User: Here are the starting sequences. Where does the binder sit?

Target, a spore cortex-lytic enzyme from Eubacteriales: MGPQTLKALGLTGGAPPSTGDLDIQLLAKVISAESRDEPYVGQVAVGAVIMNRIEHPSFPNTLPGVVYQPGAFTCMDDGQIDQPIADSCYRAAADALAGVDPSGGAVYYYNPETATNKWIRGLPIIKTIGKHVFCSAS

Nanobody binder: QVQLQESGGGLVQAGGSLRLSCAASGNTSSIRYMGWYRQAPGKEREFVAGIRGRLTFYADSVKGRFTISRDNAKNTVYLQMNSLKPEDTAVYYCAALLYEGNDLYWGQGTQVTVSS

In silico complex, binder last:
Amino acid sequence: MGPQTLKALGLTGGAPPSTGDLDIQLLAKVISAESRDEPYVGQVAVGAVIMNRIEHPSFPNTLPGVVYQPGAFTCMDDGQIDQPIADSCYRAAADALAGVDPSGGAVYYYNPETATNKWIRGLPIIKTIGKHVFCSAS
Amino acid sequence: QVQLQESGGGLVQAGGSLRLSCAASGNTSSIRYMGWYRQAPGKEREFVAGIRGRLTFYADSVKGRFTISRDNAKNTVYLQMNSLKPEDTAVYYCAALLYEGNDLYWGQGTQVTVSS
Repeated sequence: MGPQTLKALGLTGGAPPSTGDLDIQLLAKVISAESRDEPYVGQVAVGAVIMNRIEHPSFPNTLPGVVYQPGAFTCMDDGQIDQPIADSCYRAAADALAGVDPSGGAVYYYNPETATNKWIRGLPIIKTIGKHVFCSAS
Repeated sequence: QVQLQESGGGLVQAGGSLRLSCAASGNTSSIRYMGWYRQAPGKEREFVAGIRGRLTFYADSVKGRFTISRDNAKNTVYLQMNSLKPEDTAVYYCAALLYEGNDLYWGQGTQVTVSS
């Protein structure tokens, strides 16, 4: 039985988050660091990717697990995570937590002007929002 | 199509409590998320608390004081508001997101006024 079959049966993903474990501030922090200069819909889409990963069997099933996954987000490597959170990104975090998903179910995104990873550039493209190309898993 | 009706607002002194209710009707089996938002005069509508499946989440300003809960049999969500402060004064709106949509459905709102 594969990971997606187990997820469909509710048998994967580990323990569900308890009340208060979903830290809107942590989500807003990542959205801001990754997309503060993007249009609002793009900020929501970045948040939606994070939420989609929490629900996806190939990713950790907690917000900190997804956010701190090594190599997952450029902002963890370049210091952007330490910048102030933009006000719009708090609102975008709330929309993403609610389930608003402008990315079309994406679990990856990249900026084609700066991304050097050939693997991610080969993923199926769902759509482009602002500077980000949103992708499904292979 | 979903309709949302809030109730339970009113006037309360600081330190007091209120419980808001939001009853959903119409195509309620398609609701994925329900949440509470609020808007004070001259300010933008802001997120307060939300519930999606077994996940709950809160704005930092209300953590520890407000609790969202759901009664699926009644298609109703509640917001228990304790230790109320004057800065909690606002119109409180219920919202829902359907599985097949990306737009929130909104209730009409209920006024909460917290006096000193």

Expert: It covers the target's loops at S18–D23 and G99–D101, plus helical residues including I24, E55, A94, L97 and A98. Binder R32 and R52 form salt bridges with target E55, while Y33, F47, L55 and F57 meet nonpolar side chains. Numbering is sequential along each chain, not an antibody scheme.

All structures and outcomes here come from computation, not from measured affinities. Each round mutates the template, the best binder so far.

User: What does the first round, R52V+L97R+D103S, do?

Expert: Predicted affinity falls sharply, and no reliable pose emerges. In CDR2, valine cannot keep R52's salt bridge to target E55 or its hydrogen bond to target L97's backbone. In CDR3, arginine puts charge where leucine met target G99 and V100. D103 had no stable contact. The effects cannot be separated.

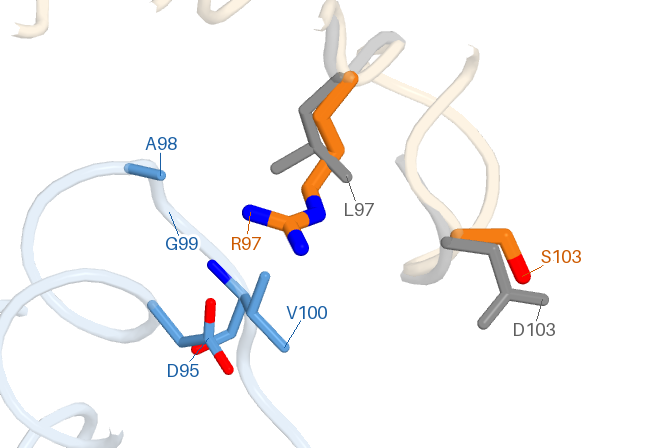
L97R and D103S overlaid on the template's pose near target A98, G99 and V100, with old side chains gray, new ones orange and target residues blue. In every panel, a dashed line is a polar contact in that particular model; a bond that most other predictions lack is treated as absent in the text.

User: And R52V+L97R+N102R?

Expert: This is predicted to be strongly deleterious, with no dependable pose. N102 had hydrogen-bonded to target D101's backbone, but the mutations shared with the previous round are the likelier cause.

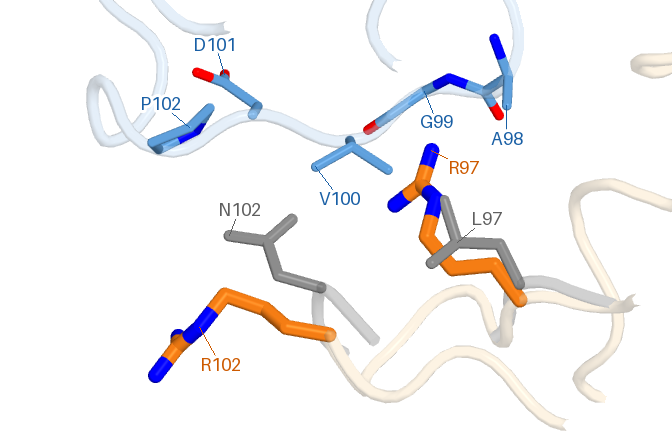
L97R and N102R overlaid on the template's pose near target V100, D101 and P102.

User: What about Y33M+R52H+L55Y?

Expert: Predicted binding is much weaker, and the binder's placement is uncertain. Y33, in CDR1, lay against target A98, and L55 against target L22. Histidine is shorter than arginine and mostly uncharged, so it probably cannot replace the bridge to target E55, though any of these mutations could contribute.

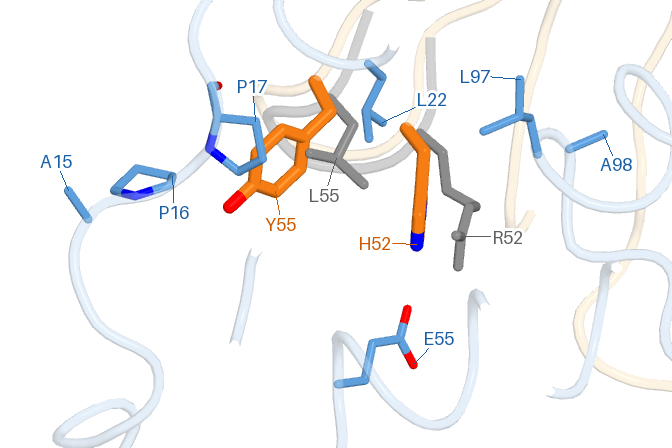
L55Y and R52H overlaid on the template's pose near target L22, E55 and L97.

User: How does L97N fare?

Expert: It is predicted to be beneficial and becomes the template. Leucine rested on target G99 and V100, whereas asparagine hydrogen-bonds to target A98's backbone, suggesting that this spot rewards a polar partner. The pose also shifts: R52 gains a hydrogen bond to target A96's backbone, R54 pairs backbones with target G20, and framework D60 meets target Q25.

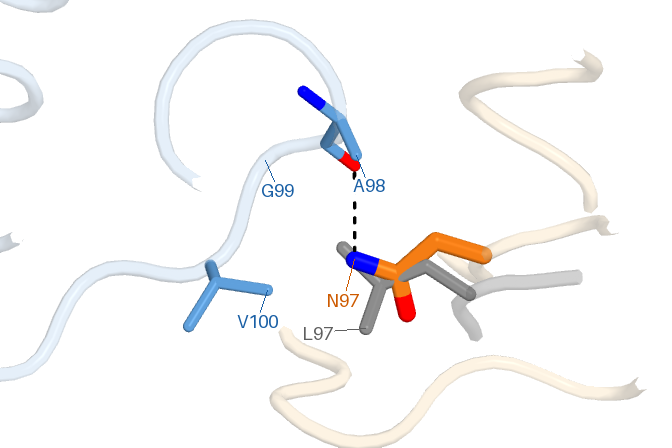
L97N beside target A98, G99 and V100.

User: What happens with Y33F+L55M+F57L?

Expert: Predicted affinity rises, so these carry forward. F33 keeps tyrosine's contacts with target L97 and A98. In CDR2, L55 lay on target S18 and T19, while flexible M55 reaches S18, L22, M51 and E55. L57 retains phenylalanine's contacts with target L22 and L97 and adds I24. The pose shifts again, bringing R52 against target L97. Better nonpolar packing is a plausible explanation, but no mutation is isolated.

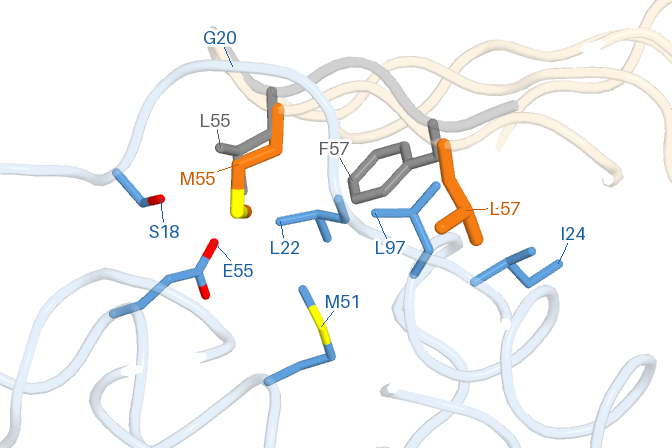
L55M and F57L among target L22, I24, M51 and L97.

User: And R32K+R54M+M55S?

Expert: Together they are predicted to diminish binding greatly. K32 loses arginine's bridge to target E55 and only grazes G99. M54 loses the backbone bond to target G20 and just brushes T19. Little S55 retains only target L22. Polar and nonpolar contacts both suffer, so the cost may be shared.

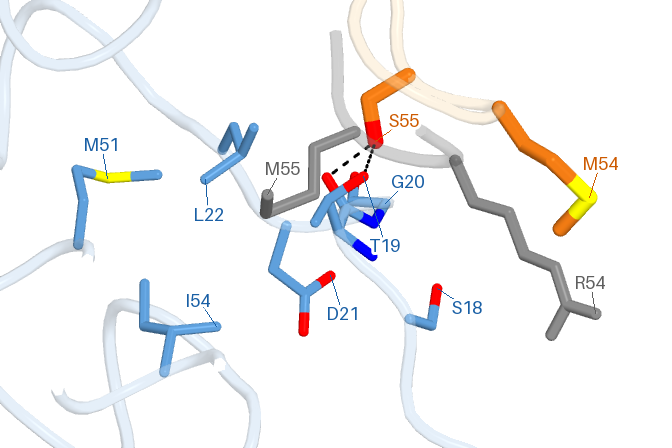
M55S and R54M near target T19, G20, L22 and M51.

User: What does L57I do?

Expert: Predicted binding is weaker. Isoleucine still touches target I24 and L97 but loses L22. Nearby, R52 stops packing against target L97, and M55 leaves target M51. Branching closer to the backbone seems to fit this hydrophobic patch less well.

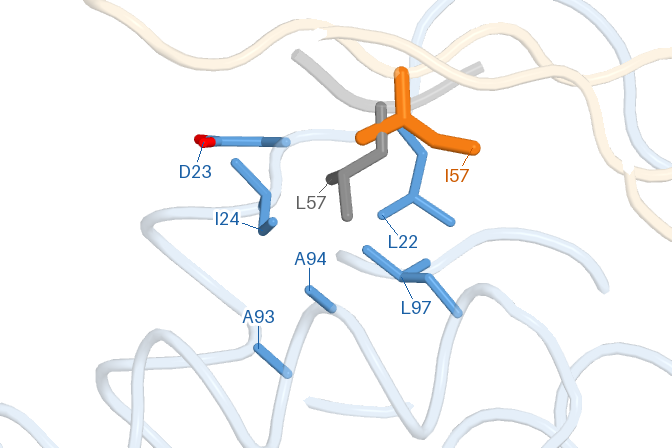
L57I beside target L22, I24 and L97.

User: What about G50I?

Expert: Predicted affinity drops steeply, with no credible pose. G50, in CDR2, only skims target L97. There may be no room for a bulky side chain, or the binder's local structure may need glycine.

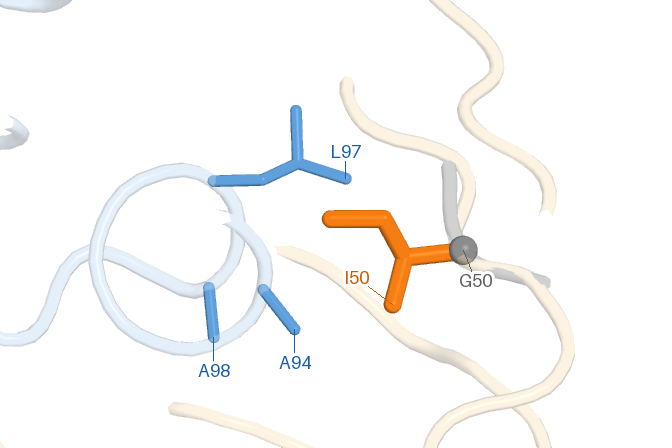
G50I overlaid on the template's pose near target A94, L97 and A98.

User: How does F33Y+R52V+M55L fare?

Expert: It is predicted to be highly deleterious, and the pose is unresolved. Y33 and L55 both appeared in earlier templates, so suspicion falls on R52V. The arginine bridged to target E55, bonded to the backbone of A96 and L97, and lay against M51 and L97. Valine lacks its reach and charge.

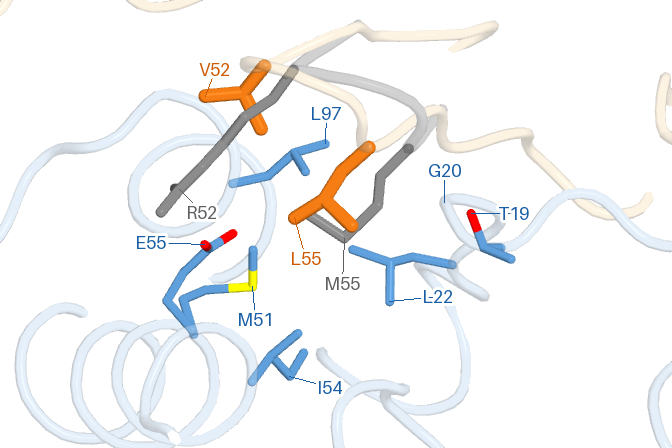
M55L and R52V near target L22, M51, E55 and L97.

User: And F33A?

Expert: Predicted binding weakens drastically, leaving no trustworthy pose. The ring covered target L97 and A98, and alanine's methyl is probably too small to fill that space.

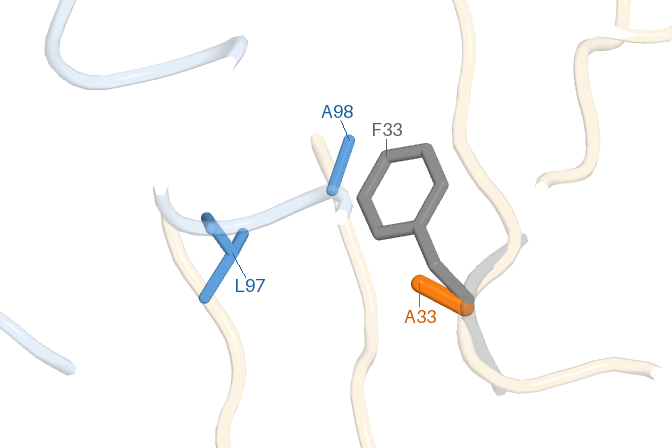
F33A overlaid on the template's pose beside target L97 and A98.

User: What does G50F do?

Expert: It is predicted to diminish binding severely, again without a settled pose. A ring fares as poorly as isoleucine, supporting the idea that space beside target L97 is tight.

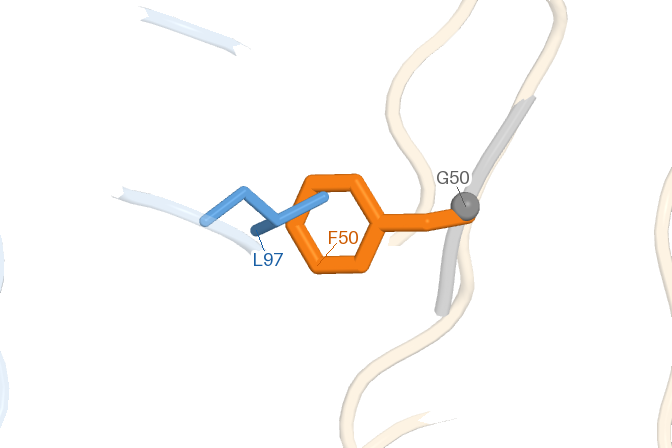
G50F overlaid on the template's pose beside target L97.

User: What about T28I+F33Y+R54G?

Expert: This is predicted to boost binding and becomes the template. Position 28, in CDR1, has no stable target contact before or after. Y33 covers target L97 and A98 as phenylalanine did. G54 gives up contact with target T19 but keeps the backbone bond to G20. Glycine might ease the loop's turn, but the contacts do not explain the gain or single out a mutation.

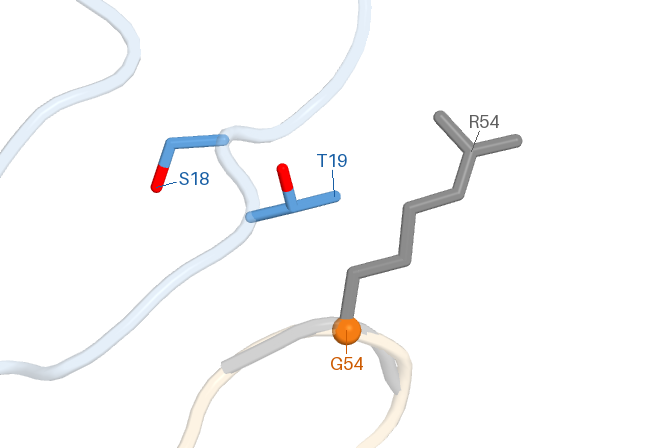
R54G near target S18 and T19.

User: And I51L?

Expert: It is predicted to be neutral, so the template keeps I51. Either side chain in this CDR2 position makes only glancing contact with target L97, which may be why the swap matters little.

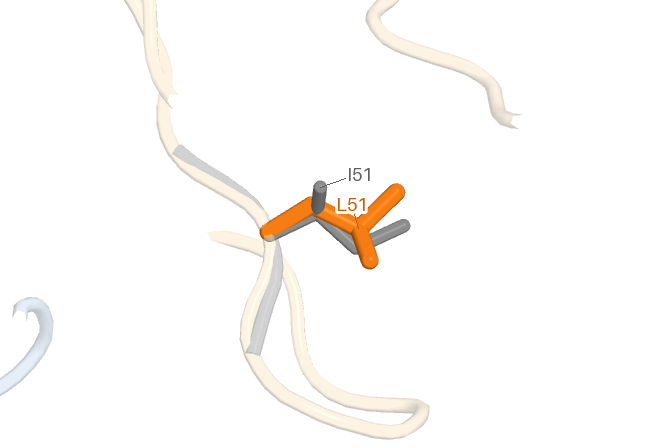
I51L, with no target residue near enough to be drawn.

User: How does G54Y+T56N+L57F fare?

Expert: Predicted affinity falls. Y54 adds contact with target T19 and keeps the bond to G20. N56 preserves backbone pairing with target G20 and L22 but loses threonine's hydrogen bond to D21. F57 loses target I24, while R52 stops packing against target L97 and M55 against E55. These losses presumably outweigh the added contact.

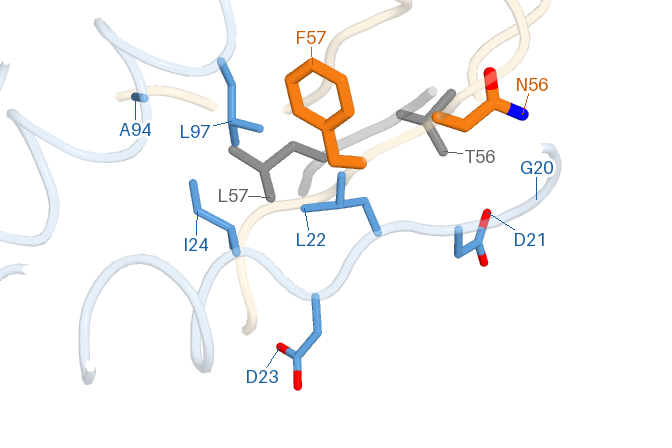
L57F and T56N near target D21, L22, I24 and L97.

User: What happens with N97I?

Expert: Predicted binding is far weaker. Isoleucine touches target A98 but cannot make asparagine's hydrogen bond. R32 and R52 gain contacts with target G99, yet R32 loses its bridge to E55, and R52 loses M51 and the bond to A96. Asparagine thus appears to help hold the wider interface in register.

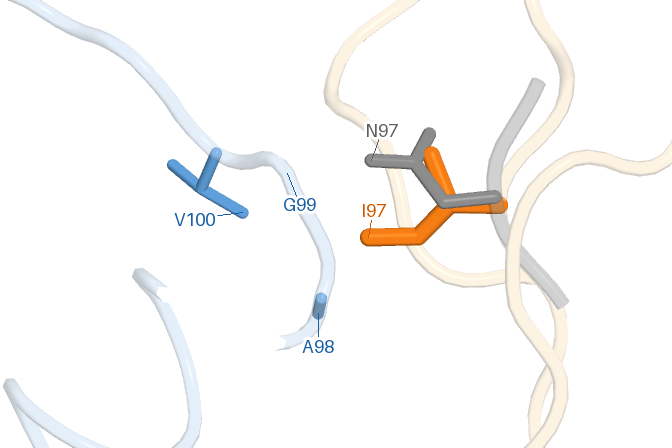
N97I beside target A98, G99 and V100.

User: And Y33I+G54K+T56L?

Expert: The combination is predicted to be very deleterious, with no convincing pose. It removes the ring over target L97 and A98 and the hydroxyl suited to target D21. It may also disturb CDR2's backbone pairing with target G20 and L22. The individual costs are unknown.

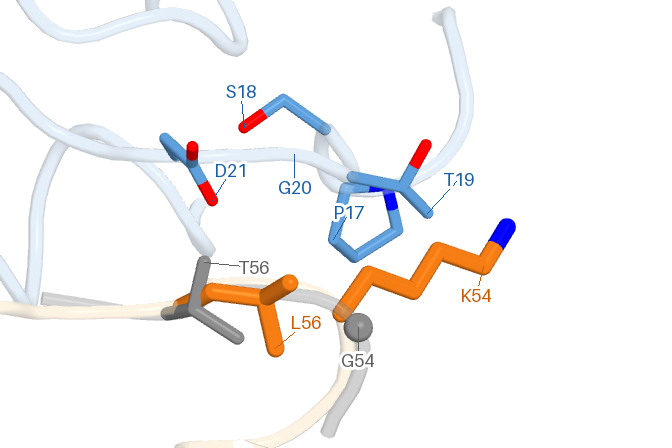
T56L and G54K overlaid on the template's pose near target T19, G20 and D21.

User: Which design is best overall?

Expert: It is the template carrying T28I+R54G+L55M+F57L+L97N, with tyrosine restored at position 33. Its predicted binding is far stronger than the starting design's, and its interface is modelled with confidence.

Final binder: QVQLQESGGGLVQAGGSLRLSCAASGNISSIRYMGWYRQAPGKEREFVAGIRGGMTLYADSVKGRFTISRDNAKNTVYLQMNSLKPEDTAVYYCAANLYEGNDLYWGQGTQVTVSS

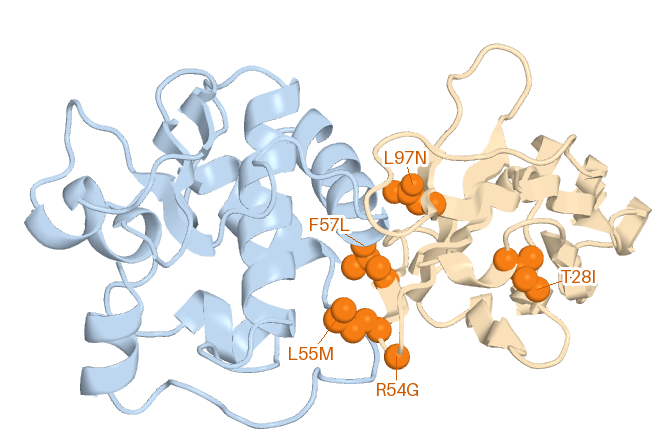
The final complex, with the target pale blue, the binder pale orange and side chains that differ from the start as orange spheres.

User: What does this target want from a binder?

Expert: The predictions favor arginines at binder positions 32 and 52 facing target E55, although neither was mutated alone. They favor an aromatic ring at 33 over target L97 and A98, and asparagine at 97 bonding to target A98's backbone.

In CDR2, the preferred arrangement has flexible, nonpolar M55 against target L22 and M51, and L57 against target L22, I24 and L97. G54 and T56 pair backbones with the target's G20–L22 loop, and T56 also bonds to D21. Binder F47, Y58, D60 and N102 complete the interface, though their individual importance is untested.

The predictions argue against bulk at position 50, alanine at 33, isoleucine at 57 or 97, and combinations that replace either arginine.